# Shaping a minibinder for a PadR-family protein

The target is Transcription regulator PadR C-terminal domain-containing protein.

Target sequence: MRWIVAEKKTYQVEQLGRIELASWMTQQSEPAQLRDDLMVRLRAEAQLGNNQILPELLRHLGLHQEKLKLYQTIYDKDFKDSDDLNNRVLYIHKMILELGITMETEWIKWLEQVIPQLKLFAQDNVSGE

Starting binder sequence: DDDSDENIKLLEKLLEAAEKAGDDKATGFVLEMLKLAQDPTLLPFFTRQVVQSFMKRAEKMSSKLSAEIRKV

A model of the two together, with the target as the first chain:
């Protein structure tokens, strides 16, 4: 009866995995640390008085725009018109992705504000403002 | 996403190690982690730090598995 033994073993493995996941999820964790090299580099630019960060800021803007496009595509496909008020699992999935979309949106907003101003400061320095 | 693919490959290696160690508890745990790692809603959040948290817990489960993890 090897197939019966294999099915029983598979069920046991799945139950052990679920128990361990349940234990893991109750462990305390710390909020994500916002110790971003980009912010340290930007602050260093102010300390050194140089204008070298713009290419990296532009690169990060592009990366966040691509992430937002991907996440928004998933959201529009699976969640945009969903009825999540009567489905706990769907609500959880939807809210997790919405936070990711919000975070990328705020990164883009901040970068779109900062980049033009830093370009103006670089131009004013050259023109002798 | 390149980071997502790398995390999945690492978890697949960890699964193989858990199966070789004969550790049903670790095998089951890594299978649940693989389900989470492949969930599109977690793309913004399934980072290397999360994988490291899984590996740290897996190491505590079994000395056999800890030895297999260090080979990787």
């Amino acid at each position: 009866m090897r197939w019966i033994v294999a099915e029983k073993k598979t069920y046991q493995v799945e139950q052990l995995g679920r128990i361990e996941l349940a234990s893991w999820m109750t462990q305390q964790s710390e909020p994500a640390q916002l110790r971003d090299d980009l912010m340290v580099r930007l602050r260093a630019e102010a300390q050194l008085g140089n204008n070298q960060i713009l290419p990296e800021l532009l690169r990060h803007l592009g990366l966040h725009q691509e992430k937002l496009k991907l996440y928004q595509t998933i959201y529009d496909k699976d969640f945009k018109d969903s009825d999540d008020l009567n489905n706990r699992v769907l609500y959880i999935h939807k809210m997790i992705l919405e936070l990711g979309i919000t975070m990328e949106t705020e990164w883009i907003k901040w970068l779109e504000q900062v980049i033009p101003q830093l370009k103006l400061f670089a131009q004013d320095n050259v023109s002798g403002e | 996403d390149d980071d997502s693919d790398e995390n999945i490959k690492l978890l697949e290696k960890l699964l193989e190690a858990a199966e070789k160690a004969g550790d049903d508890k670790a095998t089951g745990f890594v299978l649940e982690m693989l389900k989470l790692a492949q969930d599109p809603t977690l793309l913004p959040f399934f980072t290397r730090q999360v994988v490291q948290s899984f590996m740290k817990r897996a190491e505590k489960m079994s000395s056999k598995l800890s030895a297999e993890i260090r080979k990787v």

The structures here are computed and every binding outcome is a prediction drawn from them, not a measurement.

## Binder helices 2 and 3

Binder Gly28 grazes target Val13 and Gly17, while Arg57 forms a salt bridge with target Glu20, hydrogen-bonds to Ser23 and Gln27, and rests against Trp24. Would changing Gly28 to Ala and Arg57 to Lys loosen the starting binder's grip? Yes, its predicted grip loosens greatly. The candidate cannot be placed reliably on the target, so the starting design remains the baseline.

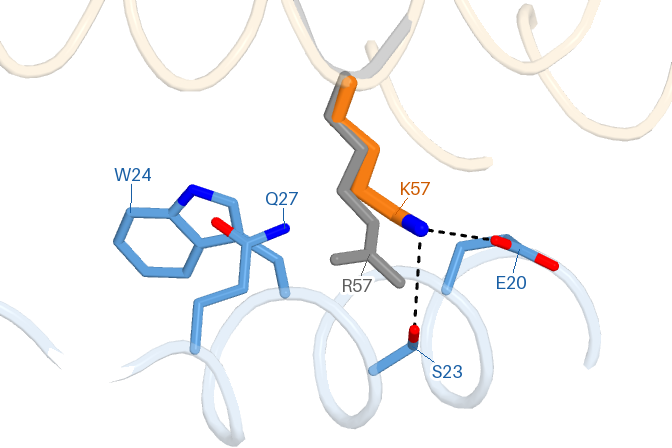
Arg57 to Lys beside target Glu20, Ser23, Trp24 and Gln27, with the old side chain gray, the new one orange and target residues blue. Here and below, any dashes link polar atoms that lie close in one sampled model; the discussion ignores those that don't recur across predictions.

Does Gly28 to Ala alone, next to target Val13 and Gly17, weaken or strengthen binding? It weakens predicted binding, again leaving no dependable bound structure. Glycine lets helices approach closely, so even a methyl group may crowd this spot.

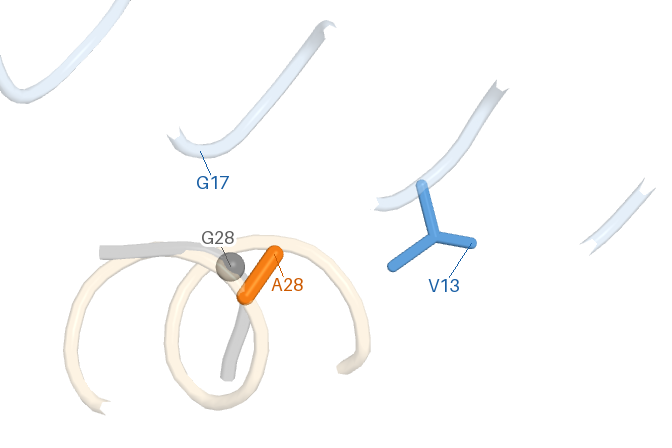
Gly28 to Ala beside target Val13 and Gly17.

Binder Asp24 pairs with target Lys9 and touches Val13, and Phe54 lies against target Trp24. Do Asp24 to Ser and Phe54 to Asp give better affinity than the baseline has? No, predicted affinity is poorer, and the placement is uncertain. Either losing the salt bridge or putting a carboxylate beside tryptophan could be responsible.

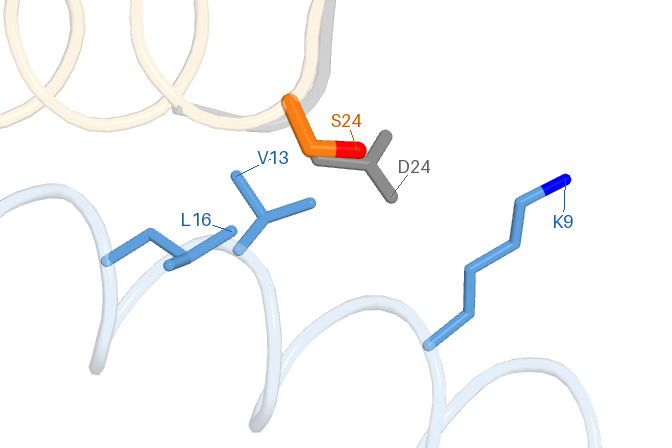
Asp24 to Ser beside target Lys9, Val13 and Leu16.

Would the binder lose grip with Gly28 to Ser, near target Gly17, and Arg57 to Met, which replaces the partner of target Glu20? Yes, the modelled grip is far looser, with no trustworthy arrangement. Serine may crowd the helices, and methionine cannot reproduce arginine's polar bonds.

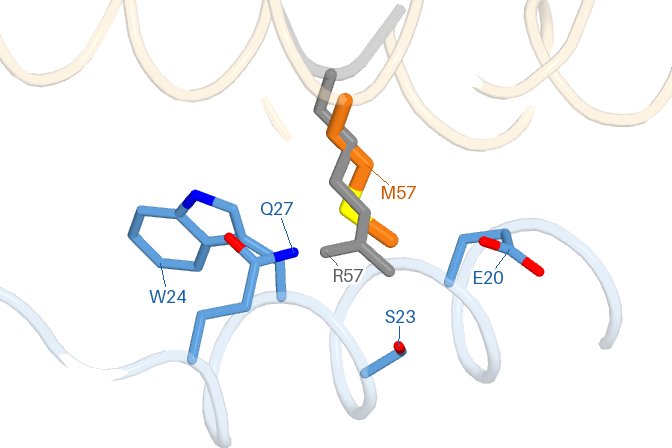
Arg57 to Met beside target Glu20, Ser23, Trp24 and Gln27.

Binder Met61 leans on target Glu20. Does Met61 to Phe, combined with Gly28 to Ala, Phe54 to Asp and Arg57 to Lys, weaken or strengthen binding? Predicted binding weakens sharply, and no clear complex emerges. Gly28 to Ala is unfavorable alone, so this says little about Phe61.

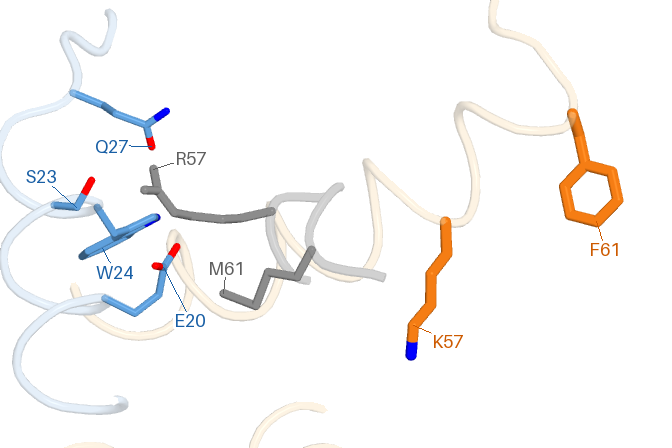
Arg57 to Lys and Met61 to Phe, overlaid on the baseline's pose, beside target Glu20, Ser23, Trp24 and Gln27.

## The binder loop and its flanking helices

Binder Phe45 covers target Ile96, Leu99, Gly100 and Met103. Does Phe45 to Leu improve on the baseline's affinity? No, computed affinity falls. Leucine reaches only Ile96 and Gly100. Binder Leu42 picks up target Ile96, but Pro40 loses target Ile74 and Pro44 loses target Gly100, suggesting that the loop sits less snugly.

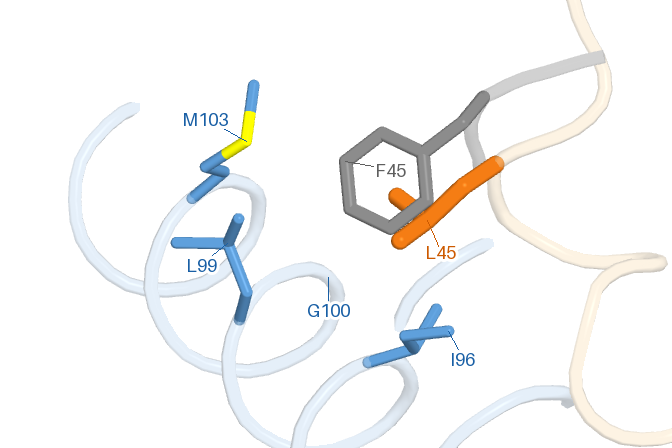
Phe45 to Leu beside target Ile96, Leu99, Gly100 and Met103.

Binder Leu31 only brushes target Val13, and Pro40 rests on target Ile74. Would Leu31 to Ile with Pro40 to Ile loosen the grip? No, the predicted grip is about the same, and neither change is kept. Each isoleucine preserves its predecessor's nonpolar contact, which probably explains the tolerance.

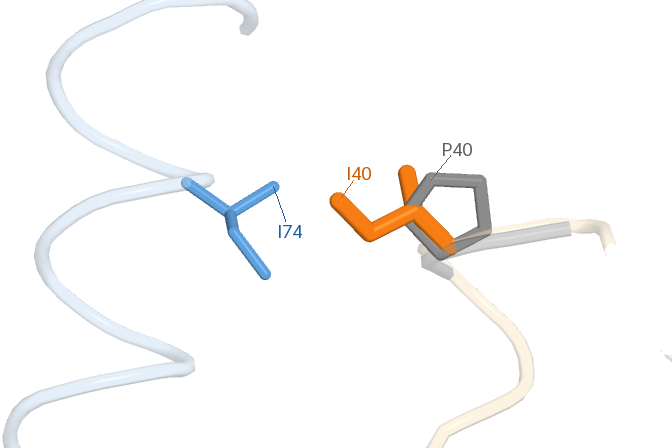
Pro40 to Ile beside target Ile74.

Binder Thr41 nestles among target Phe79, His93 and Leu97, and Ser53 hydrogen-bonds to target Trp24. Do Thr41 to Leu and Ser53 to Phe, with Asp24 to Tyr and Gly28 to Phe near target Val13, weaken or strengthen binding? They weaken it greatly in the prediction, leaving no credible placement. A ring at position 28 is a plausible cause, although polar bonds are also sacrificed.

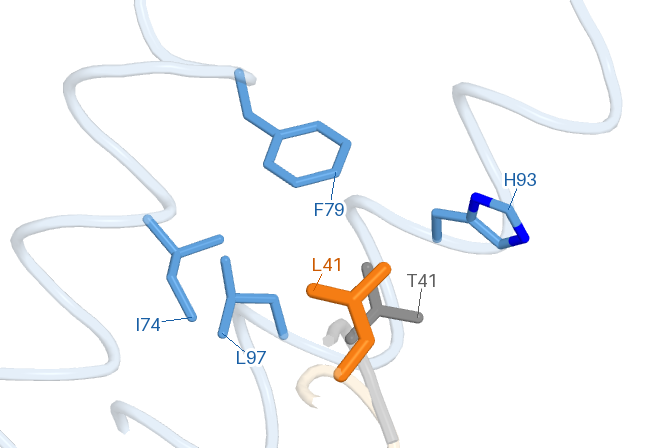
Thr41 to Leu beside target Ile74, Phe79, His93 and Leu97.

Binder Lys25 skims target Leu16 and Glu20. Does Lys25 to Ala, with Phe45 to Val at the target's Ile96 patch, give better affinity? No, expected affinity is about equal, so the baseline stands. Val45 retains only Ile96, while Ala25 meets target Leu16, Met33 gains target Trp24 and Leu42 gains target Ile96. These additions may offset the missing ring.

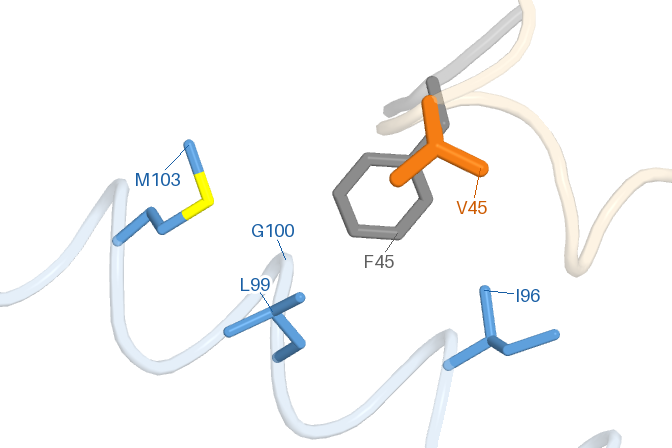
Phe45 to Val beside target Ile96, Leu99, Gly100 and Met103.

Binder Leu43 lightly contacts target Leu70, Tyr71 and Ile74. Would Leu43 to Phe, with Arg57 to His at the salt bridge to target Glu20, cost grip? No, the modelled grip holds roughly steady, and the baseline is unchanged. Phe43 lies against Ile74. His57 hydrogen-bonds to target Glu20 and Gln27 and touches Ser23 and Trp24, apparently preserving much of arginine's role.

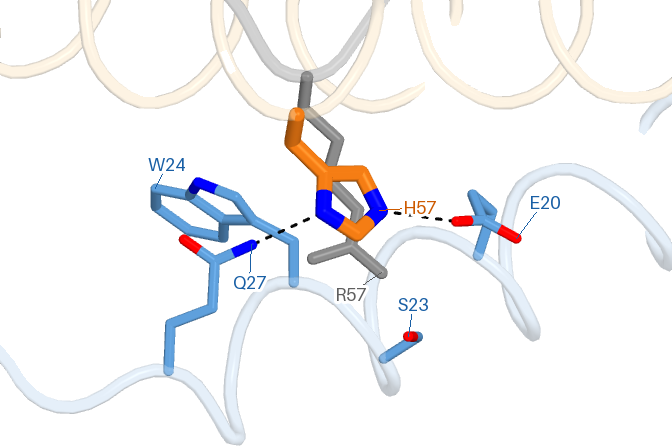
Arg57 to His beside target Glu20, Ser23, Trp24 and Gln27.

Does Thr41 to His, where threonine touches target Phe79, His93 and Leu97, weaken or strengthen binding? It strengthens predicted binding, and this candidate becomes the baseline. Histidine keeps those neighbors and adds hydrogen bonds to target Asp78 and His93. Elsewhere, binder Leu43 gains target Tyr71, while Ser53 loses its bond to target Trp24. A ring with polar nitrogens likely suits this partly greasy, partly polar pocket.

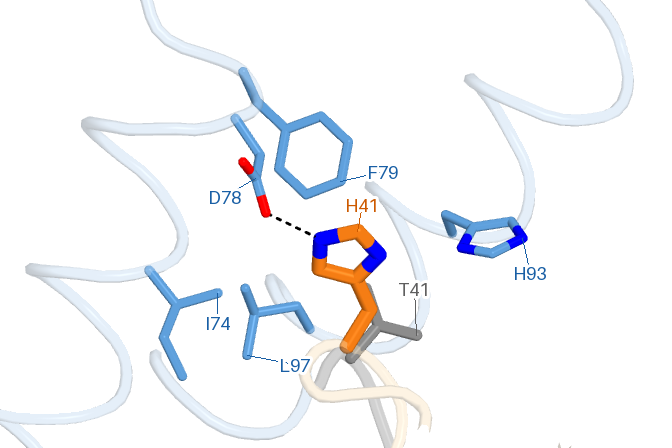
Thr41 to His beside target Asp78, Phe79, His93 and Leu97.

## Along the target's Val13 to Trp24 helix

Binder Thr27 contacts target Val13. Does Thr27 to Val give better affinity than the new baseline has? No, predicted affinity is about equal, and the change is set aside. The similarly shaped valine makes the same contact, so the hydroxyl seems dispensable.

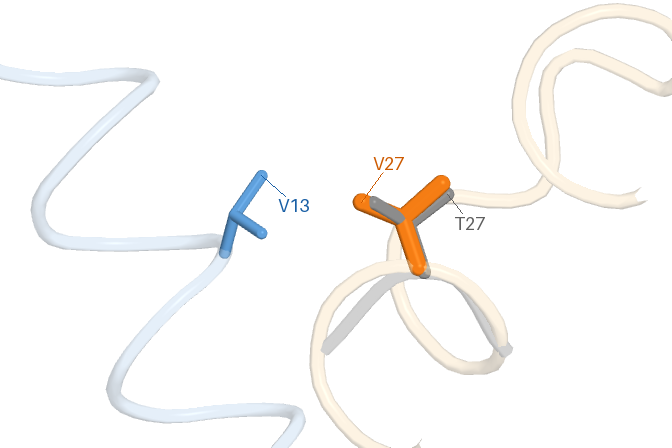
Thr27 to Val beside target Val13.

In this baseline, binder Lys25 forms a salt bridge with target Glu20, and Leu65 has no lasting target contact. Would Lys25 to Ala with Leu65 to Val loosen the grip? No, the predicted grip tightens, and both changes enter the baseline. Ala25 trades the salt bridge for contact with target Leu16, while Val65 stays off the interface. A compact nonpolar group may fit better at 25, though neither change is tested alone.

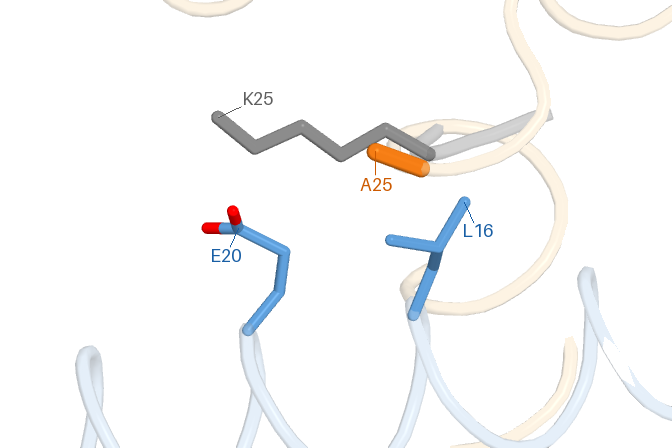
Lys25 to Ala beside target Leu16 and Glu20.

Binder Thr27, Met33 and Phe54 touch target Val13, Leu21 and Trp24 respectively, while Asp23 has no regular target partner. Do Asp23 to Asn, Thr27 to Val, Met33 to Val and Phe54 to Lys weaken or strengthen binding? They strengthen computed binding, and all four carry forward. Val27 and Lys54 keep the old contacts, Asn23 and Val33 make no stable ones, and binder Phe29 loses target Trp24. The contacts do not explain the gain.

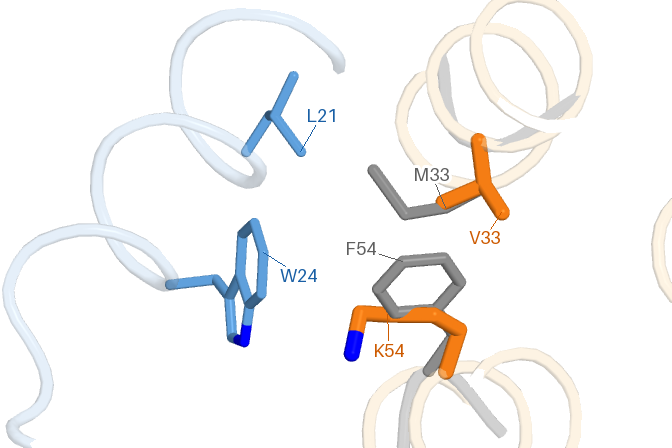
Phe54 to Lys and Met33 to Val beside target Leu21 and Trp24.

Binder Glu32 lies across target Gly17 and Arg18. Does Glu32 to Ala improve affinity over the baseline? No, predicted affinity is far poorer, and the binder finds no reliable position. Glutamate's reach, and perhaps its negative charge near Arg18, may help seat the helix.

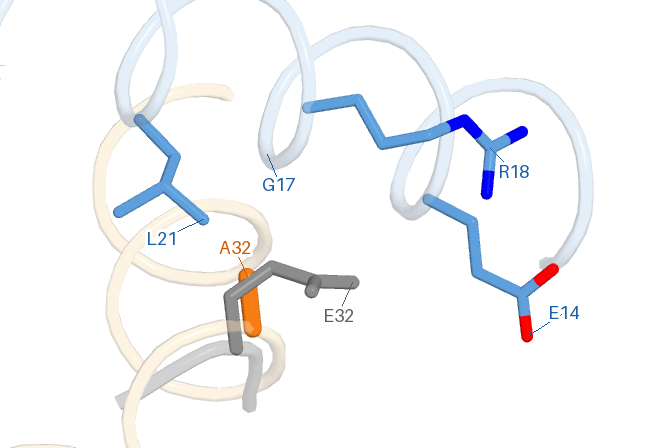
Glu32 to Ala beside target Glu14, Gly17, Arg18 and Leu21.

## Across both target patches

Binder Ala25 now just grazes target Leu16 and Gly17, Val27 touches target Val13, Pro44 fits against target Tyr71, Leu97 and Gly100, and Arg57 retains its polar network. Would Ala25 to Val, Val27 to Thr, Pro44 to Lys and Arg57 to Tyr cost grip? Yes, the predicted loss is large.

The binder shifts. Val25 meets target Leu16 and Glu20, Thr27 scarcely reaches Val13, and Tyr57 hydrogen-bonds to Glu20 without a salt bridge. Lys44 has no stable partner, Pro40 leaves target Ile74, and His41 loses target Leu97 and its bond to His93. Replacing a rigid proline with a flexible, charged residue may unseat the loop.

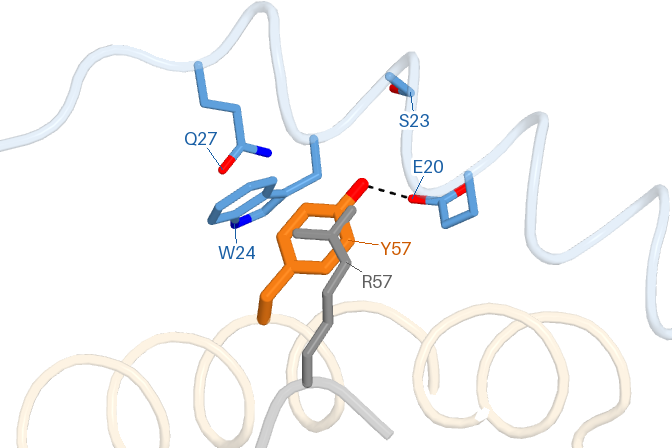
Arg57 to Tyr beside target Glu20, Ser23, Trp24 and Gln27.

Binder Asp24 touches target Val13, Glu32 spans target Gly17 and Arg18, Asp39 brushes target His93, and Arg57 pairs with target Glu20. Do Asp24 to Glu, Glu32 to Val, Asp39 to Ser and Arg57 to Tyr weaken or strengthen binding? Modelled binding is much weaker.

Glu24 forms a salt bridge with target Lys9, Val32 meets target Gly17 and Leu21, and Tyr57 hydrogen-bonds to target Glu20, Ser23 and the Trp24 backbone. Ser39 makes no lasting contact, and His41 loses target Asp78 and Leu97. The new contacts apparently cannot repay those lost at binder positions 32, 41 and 57.

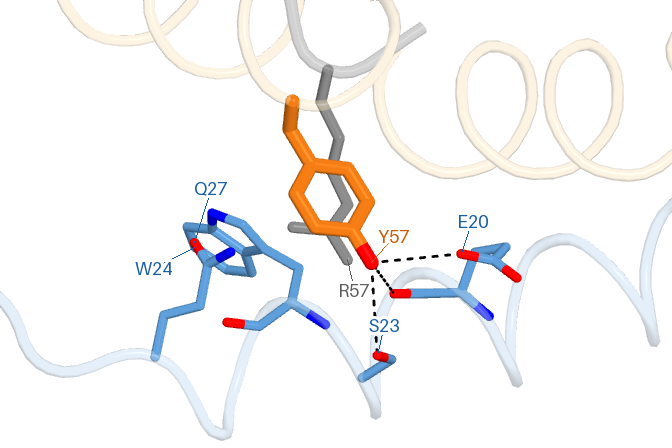
Arg57 to Tyr among target Glu20, Ser23, Trp24 and Gln27.

## The whole interface

The best design carries Asp23 to Asn, Lys25 to Ala, Thr27 to Val, Met33 to Val, Thr41 to His, Phe54 to Lys and Leu65 to Val. It is predicted to bind far better than the start, with a confidently modelled interface.

Final binder sequence: DDDSDENIKLLEKLLEAAEKAGNDAAVGFVLEVLKLAQDPHLLPFFTRQVVQSKMKRAEKMSSKVSAEIRKV

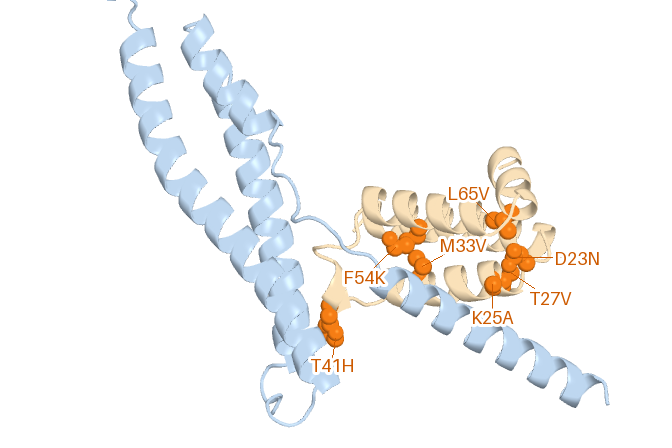
The final complex, with the target pale blue, the binder pale orange and side chains that differ from the start as orange spheres.

The predictions favor a binder that engages two target patches. At the first, they favor binder Gly28 for close approach, Phe29 against target Glu20 and Leu21, and Glu32 across target Gly17 and Arg18. Binder position 57 suits arginine bonding to target Glu20, Ser23 and Gln27, with histidine tolerated in one pairing. Binder Ala25 and Lys54 have support only in combinations, while position 27 accepts threonine or valine.

At the second patch, the predictions favor binder His41 bonding to target Asp78 and His93, surrounded by nonpolar residues at binder positions 40, 43, 44 and 45. Phe45 covers its patch most fully: leucine fares worse, although valine breaks even alongside Ala25.

The predictions argue against enlarging binder Gly28 or trimming Glu32. Lysine at 44, aspartate at 54, and lysine, methionine or tyrosine at 57 also deserve caution, though each appears only alongside other changes.